Interviewer: The target is a DUF1330 domain-containing protein, with this sequence: MSSILPNDEALRALASNPDESIVVMLNLLKFRGEEGAQAYGRYMKNVSKILEARGARVVYSGKATELLVGDETWDAIILVEYPSRKVFLEMINSPEYQKAHVDREQGLERTVLYAMSSMGEGERFSK

The starting nanobody, numbered sequentially along its chain, is: QVQLVESGGGLVQAGGSLRLSCTASGYVSSILYAAWYRQAPGKERELVAAIISPYFTSYADSVKGRFTISRDNTKNTVSLQMDSLKPEDTAVYYCNALIVPSDTGKTDFFWGQGTQVTVSS

Modelled complex:
């Protein structure tokens, strides 16, 4: 299941996380057809300026093609790196982002937004 | 130095409306997250609504469709519009915010002292 509305427990956890290091935001995207993809393109064009001004950057974007394992389909993935969780929170609070966000809502049928900590070399998934 | 001050509470008849306001004053650089909690007599404090931005909000199931959280960054104010009020909404309502103080830079949670909301039948 996907939702455009945020998970409340996650909002508080993100806001209160003391980790001040780089965070990568994983975006899984399912567009509202061709019009949705066009709206999301407008969003990305406008938001790229906002990201640059705040030291953030898109570190990967890709179109989904073959679903080799699993049963959920997606159209695209975007990874955006922010200098910190604080920078992300300040960006989404900003007037310029709020203006741009309308196109994101218009563009997406469903989405996942997940905050990720990058693993260091040799770091394991288990403790 | 940083203080959260709630206002807008009071007595209202069931079906009525109130608007709560919470203003952050003092050395405030930014508000990263804000929420309204409530506590009825003999009960634990519970989350009512939370906001990071107009597009990042959440609500307790018991208030969805009736309450609206919003904020005004230019005035450092967080508001809770409460419509279609019920007697079970009677509680002390508390503002809670994660704030970056402009003097220390040490991000922390701050709480208001609370404002009473009483809904009569």
């Amino acid at each position: 299941m996907s939702s455009i509305l945020p998970n409340d427990e996650a909002l508080r956890a993100l806001a209160s996380n003391p980790d001040e290091s780089i965070v990568v935001m994983l975006n899984l995207l399912k567009f509202r057809g061709e019009e949705g993809a066009q709206a999301y393109g407008r969003y990305m064009k406008n938001v790229s300026k906002i990201l640059e001004a705040r030291g953030a950057r898109v570190v990967y974007s890709g179109k989904a093609t073959e679903l080799l394992v699993g049963d959920e389909t997606w159209d695209a993935i975007i990874l955006v790196e922010y200098p910190s969780r604080k920078v992300f929170l300040e960006m989404i609070n900003s007037p310029e982002y709020q203006k741009a966000h309308v196109d994101r809502e218009q563009g997406l049928e469903r989405t996942v937004l997940y905050a990720m900590s990058s693993m260091g070399e040799g770091e394991r998934f288990s403790k | 130095q940083v203080q959260l001050v709630e206002s807008g509470g009071g007595l209202v008849q069931a079906g009525g409306s109130l608007r709560l306001s919470c203003t952050a004053s003092g050395y405030v650089s930014s508000i990263l997250y804000a929420a309204w909690y409530r506590q009825a007599p003999g009960k634990e404090r519970e989350l009512v609504a939370a906001i990071i931005s107009p597009y990042f909000t959440s609500y307790a199931d018991s208030v969805k469709g009736r309450f609206t959280i919003s904020r005004d960054n230019t005035k450092n104010t967080v508001s809770l519009q409460m419509d279609s009020l019920k007697p079970e909404d009677t509680a002390v309502y508390y503002c809670n915010a994660l704030i970056v103080p402009s003097d220390t830079g040490k991000t922390d949670f701050f709480w208001g002292q609370g404002t009473q909301v009483t809904v009569s039948s």

Designer: All structures and effects on binding here are computer predictions, not measurements.

Interviewer: What does Y55R do, in the nanobody's CDR2 loop?

Designer: Its predicted effect is neutral, so tyrosine stays. The ring lies against the target's Q98, H101 and E105, whereas arginine touches V102 and forms a salt bridge with E105. The binder also shifts, gaining and losing contacts elsewhere, so the changes may cancel out.

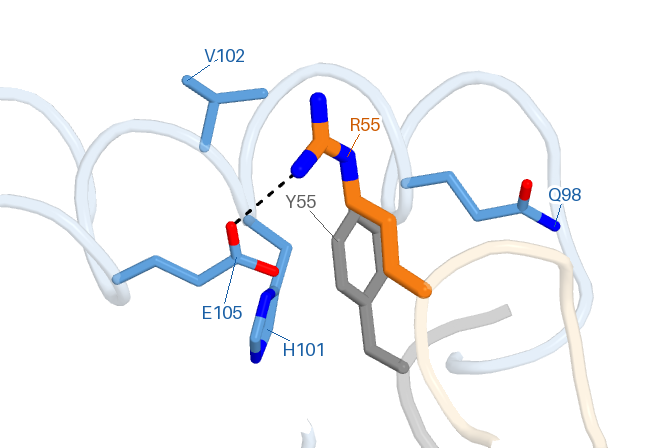
Y55R is shown with the old side chain in gray, the new one in orange, and target residues Q98, H101, V102 and E105 in blue. These views use one predicted model apiece and draw its polar contacts as dashes; the text counts only contacts that most of the models share.

Interviewer: And Y33H, in CDR1?

Designer: The predicted effect is negative. Tyrosine rests on L11, R12 and A15 of a target helix, and with histidine the binder cannot be placed reliably. The smaller, more polar ring may cover that patch less well.

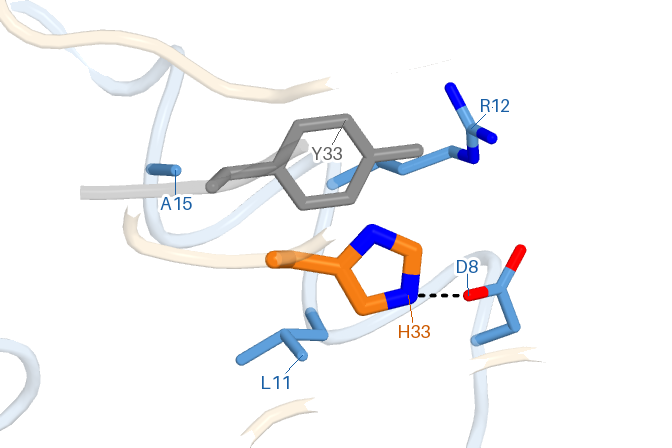
Y33H is shown with target residues D8, L11, R12 and A15.

Interviewer: What about F109R, in CDR3?

Designer: That comes out neutral and isn't kept. Phenylalanine leans on the target's R12 and S16, while arginine finds no lasting partner. The binder's N96 also loses its hydrogen bond to R12, but new packing by binder residues S30, S53 and L98 may compensate.

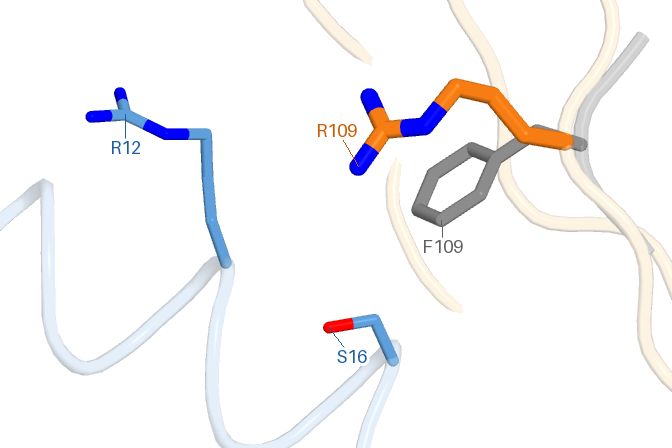
F109R appears beside target residues R12 and S16.

Interviewer: How does I52N fare, in CDR2?

Designer: The prediction is negative. Isoleucine nestles against the target's L11, L89 and I92, with a backbone hydrogen bond to N93. The variant has no dependable pose, and a polar amide probably suits that greasy patch poorly.

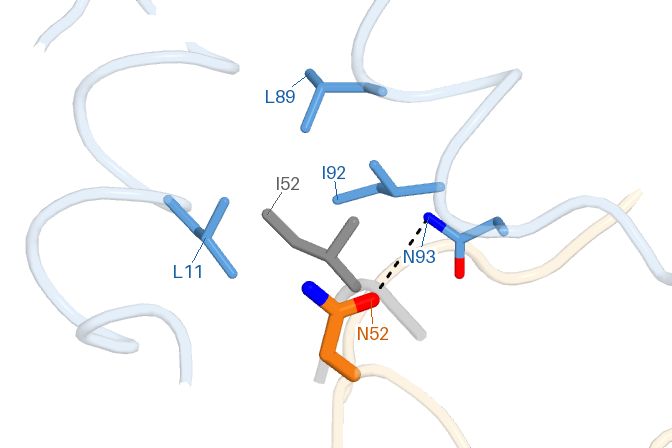
I52N is shown with target residues L11, L89, I92 and N93.

Interviewer: And P54H, in the same loop?

Designer: Neutral, so proline remains. Both side chains lie against the target's Q98, and histidine adds no new partner.

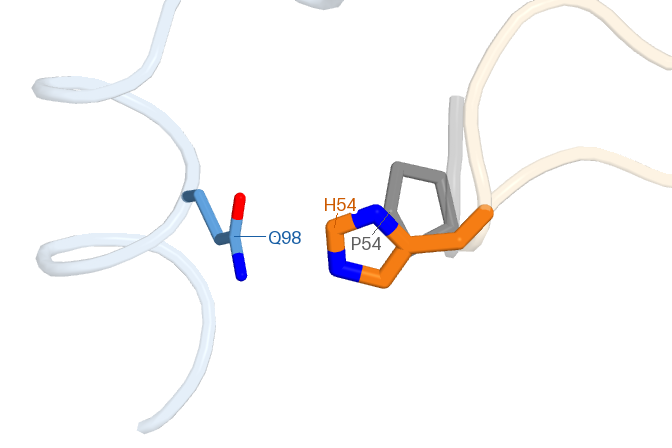
P54H appears beside target residue Q98.

Interviewer: Back in CDR3, what does F109L do?

Designer: This swap has a negative predicted effect. The ring that met the target's R12 and S16 is gone, and the binder's placement becomes uncertain. Since arginine gave up those contacts at no clear cost, their loss alone doesn't explain it.

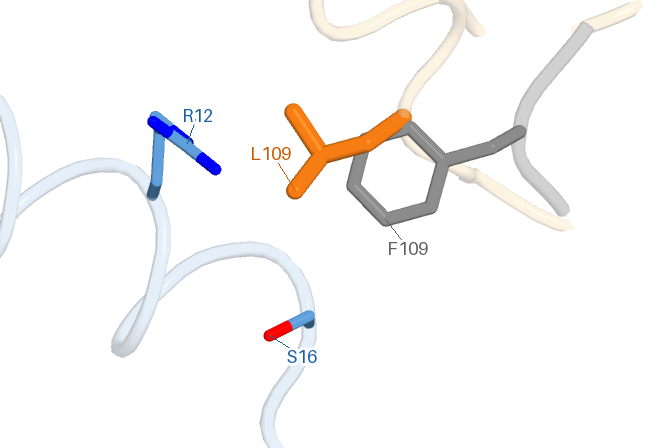
F109L is shown with target residues R12 and S16.

Interviewer: What happens with F56L, in CDR2?

Designer: The predicted effect is positive, making this the best design so far. Phenylalanine touches the target's P6, I92 and L113; leucine keeps P6 and trades the others for L11. A smaller, more flexible hydrophobic side chain may fit more comfortably there.

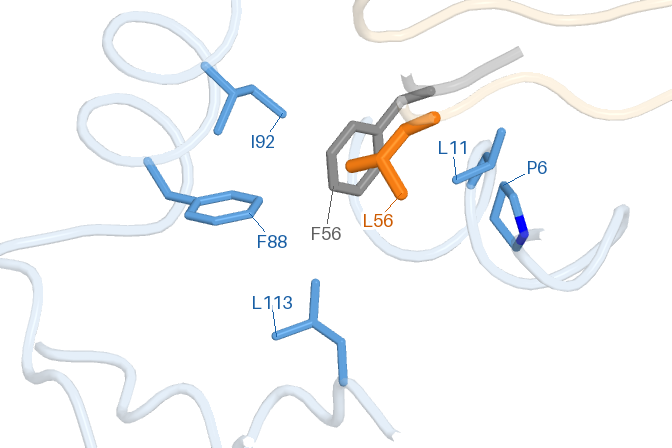
F56L appears with target residues P6, L11, F88, I92 and L113.

Interviewer: With F56L carried forward, what about Y33T?

Designer: It comes out negative, with no reliable pose. Threonine keeps a hydroxyl but is probably too short to span the target's L11, R12 and A15 as tyrosine does.

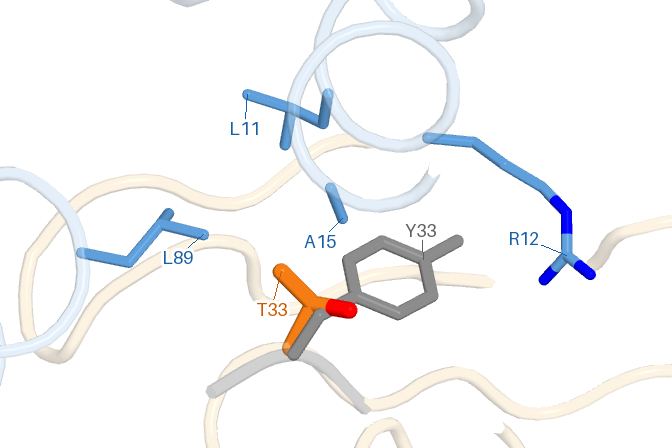
Y33T, laid onto the earlier design's pose, is shown with target residues L11, R12, A15 and L89.

Interviewer: And S53T, in CDR2?

Designer: That one is predicted to be positive, and it joins F56L in the best design so far. Serine and threonine both touch the target's I92, while the binder's I52 loses its backbone hydrogen bond to target N93. The added methyl might improve the fit or steady the loop, but the contacts don't show why it helps.

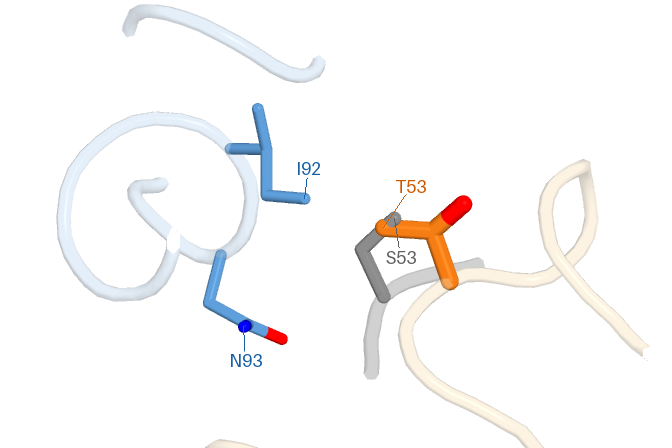
S53T appears beside target residues I92 and N93.

Interviewer: What does Y33W do on that background?

Designer: Its predicted effect is strongly negative. Tyrosine's seat on the target's L11, R12 and A15 gives way to an uncertain pose. Being aromatic seems insufficient, and the double ring may be too bulky.

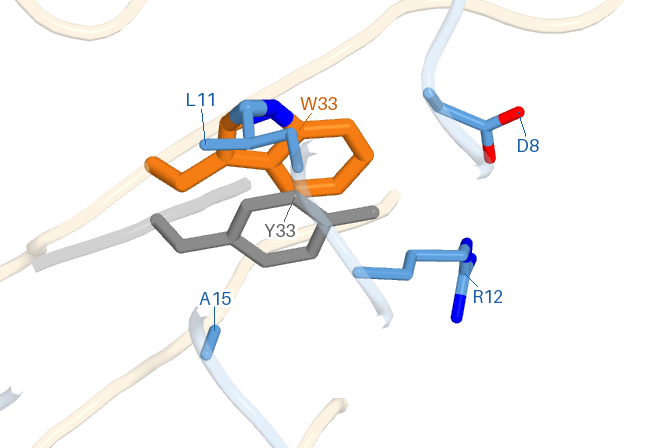
Y33W is shown with target residues D8, L11, R12 and A15.

Interviewer: And Y33E?

Designer: Strongly negative as well. Glutamate forms a salt bridge with the target's R12 and still touches A15, but it loses L11, and the binder's L98 comes away from target A15. The charge pair apparently cannot replace the ring's packing.

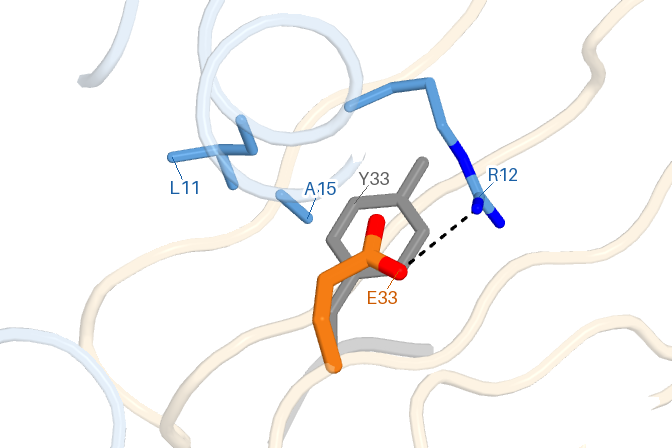
Y33E appears with target residues L11, R12 and A15.

Interviewer: How about L98F, in CDR3?

Designer: The prediction shows a large negative effect. Either residue touches the target's A15, and the binder's Y37 even gains packing against target R12. The larger ring could be crowding the site, but the contacts leave the drop unexplained.

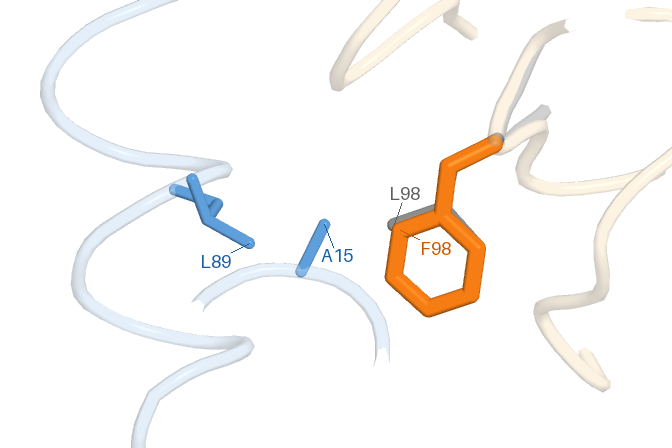
L98F is shown with target residues A15 and L89.

Interviewer: What comes of Y55I, in CDR2?

Designer: A strongly negative predicted effect. In the best design so far, tyrosine lies against the target's H101 and E105; with isoleucine, no trustworthy pose emerges. Arginine was tolerated earlier, so this spot may need reach and a polar tip, both of which isoleucine lacks.

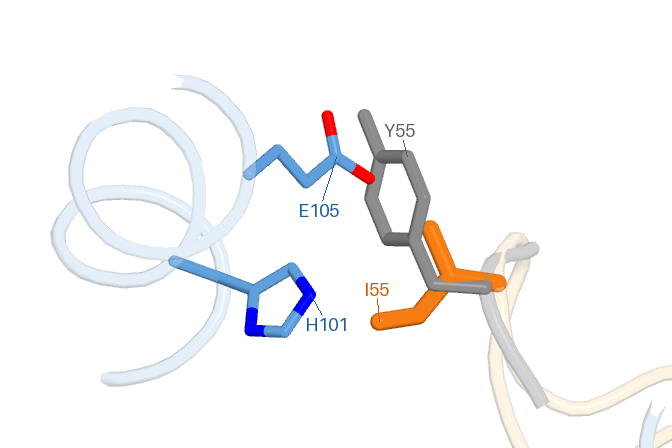
Y55I appears beside target residues H101 and E105.

Interviewer: And T107N, in CDR3?

Designer: Here the prediction is negative. Threonine makes a hydrogen bond to the target's K86, which asparagine only grazes. Its longer amide may sit awkwardly in that space.

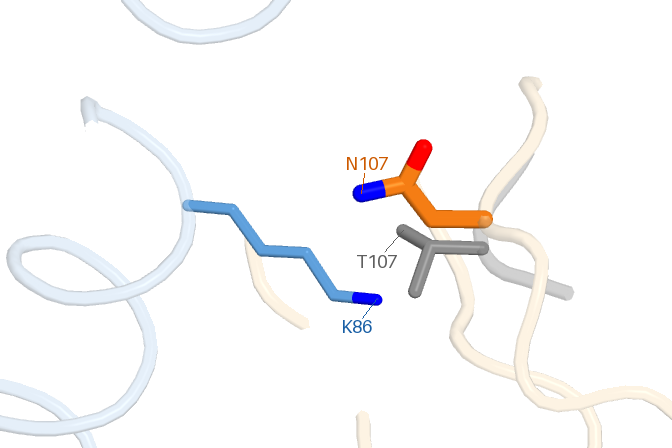
T107N is shown with target residue K86.

Interviewer: What does A50D do, at the start of CDR2?

Designer: It has a positive predicted effect and is added to the best design so far. Aspartate keeps alanine's contact with the target's L11 and adds a hydrogen bond to the backbone of R12. Gaining a polar contact without giving up packing is a plausible reason.

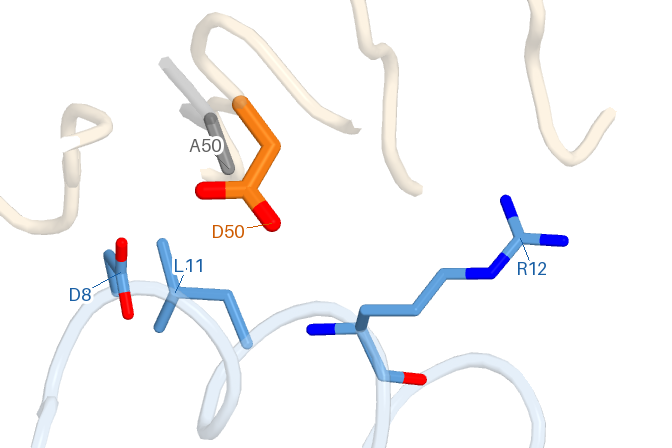
A50D appears with target residues D8, L11 and R12.

Interviewer: And L32E, in CDR1?

Designer: That variant is strongly negative in the prediction. Leucine presses against the target's L89 and E90, with a backbone hydrogen bond to N93, whereas glutamate leaves the pose unresolved. It probably sacrifices hydrophobic packing while bringing a like charge near E90.

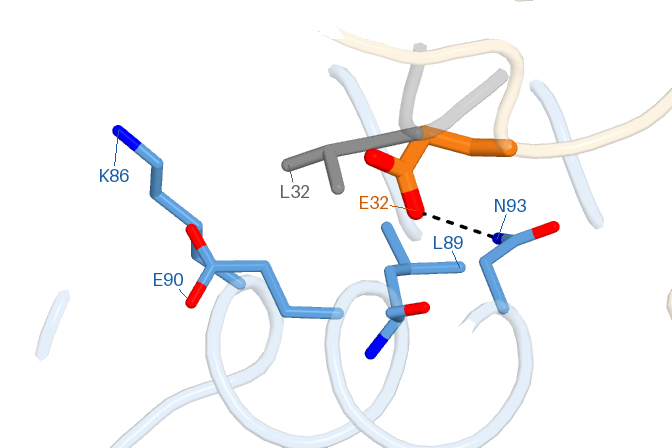
L32E is shown with target residues K86, L89, E90 and N93.

Interviewer: What about T107S, in CDR3?

Designer: The predicted effect is neutral, and threonine stays. Threonine both packs against the target's K86 and hydrogen-bonds to it, while serine hardly reaches it. That suggests the lost bond is not the whole reason asparagine fared worse.

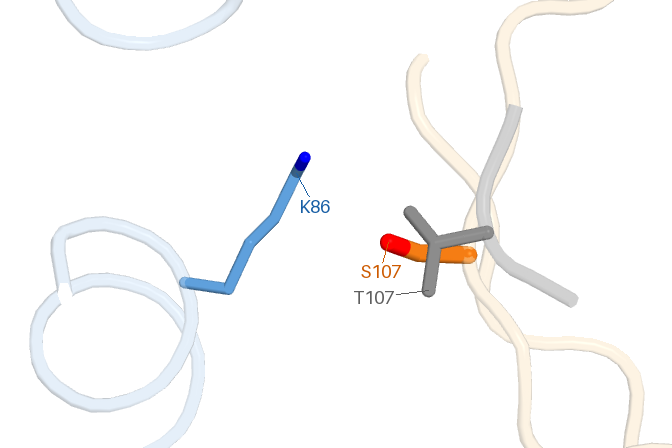
T107S appears beside target residue K86.

Interviewer: And Y33R, in CDR1?

Designer: The predicted effect is large and negative. Tyrosine covers the target's L11, R12 and A15, but arginine yields no convincing placement. It removes the ring and may also be repelled by R12.

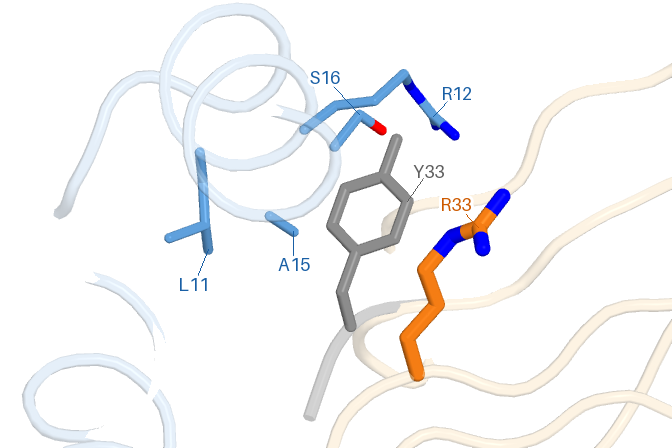
Y33R is shown with target residues L11, R12, A15 and S16.

Interviewer: Which design is best overall?

Designer: The one carrying A50D, S53T and F56L. Their combined predicted effect is strongly positive relative to the start, though confidence in the modelled interface is only moderate. Its sequence is: QVQLVESGGGLVQAGGSLRLSCTASGYVSSILYAAWYRQAPGKERELVADIITPYLTSYADSVKGRFTISRDNTKNTVSLQMDSLKPEDTAVYYCNALIVPSDTGKTDFFWGQGTQVTVSS

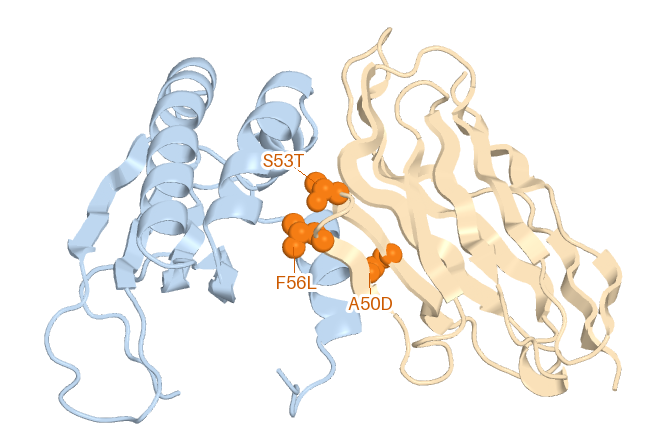
The whole final complex is shown with the target in pale blue, the binder in pale orange, and the side chains changed by A50D, S53T and F56L as orange spheres.

Interviewer: So what does this target want from a binder?

Designer: The predictions favor closely fitted packing on two helical patches, one around the target's L11, R12 and A15, the other around L89 and I92. On the first, they prefer tyrosine at binder position 33 over every replacement tried, leucine over phenylalanine at 56 and 98, and a hydrogen-bonding aspartate at 50. On the second, they favor the binder's hydrophobic L32 and I52, the latter bridging both patches, with threonine at 53.

Around that core, the binder's Y37 and N96 form hydrogen bonds to target R12, and its R71 to target N93, though no swap tests them. Binder position 55 seems to want a long side chain with a polar end, 107 a small hydroxyl, and 109 phenylalanine or arginine rather than leucine. The predictions argue against polar replacements at 32 and 52, extra bulk at 33 and 98, and trading the ring of Y33 for a charge, even one that makes a salt bridge.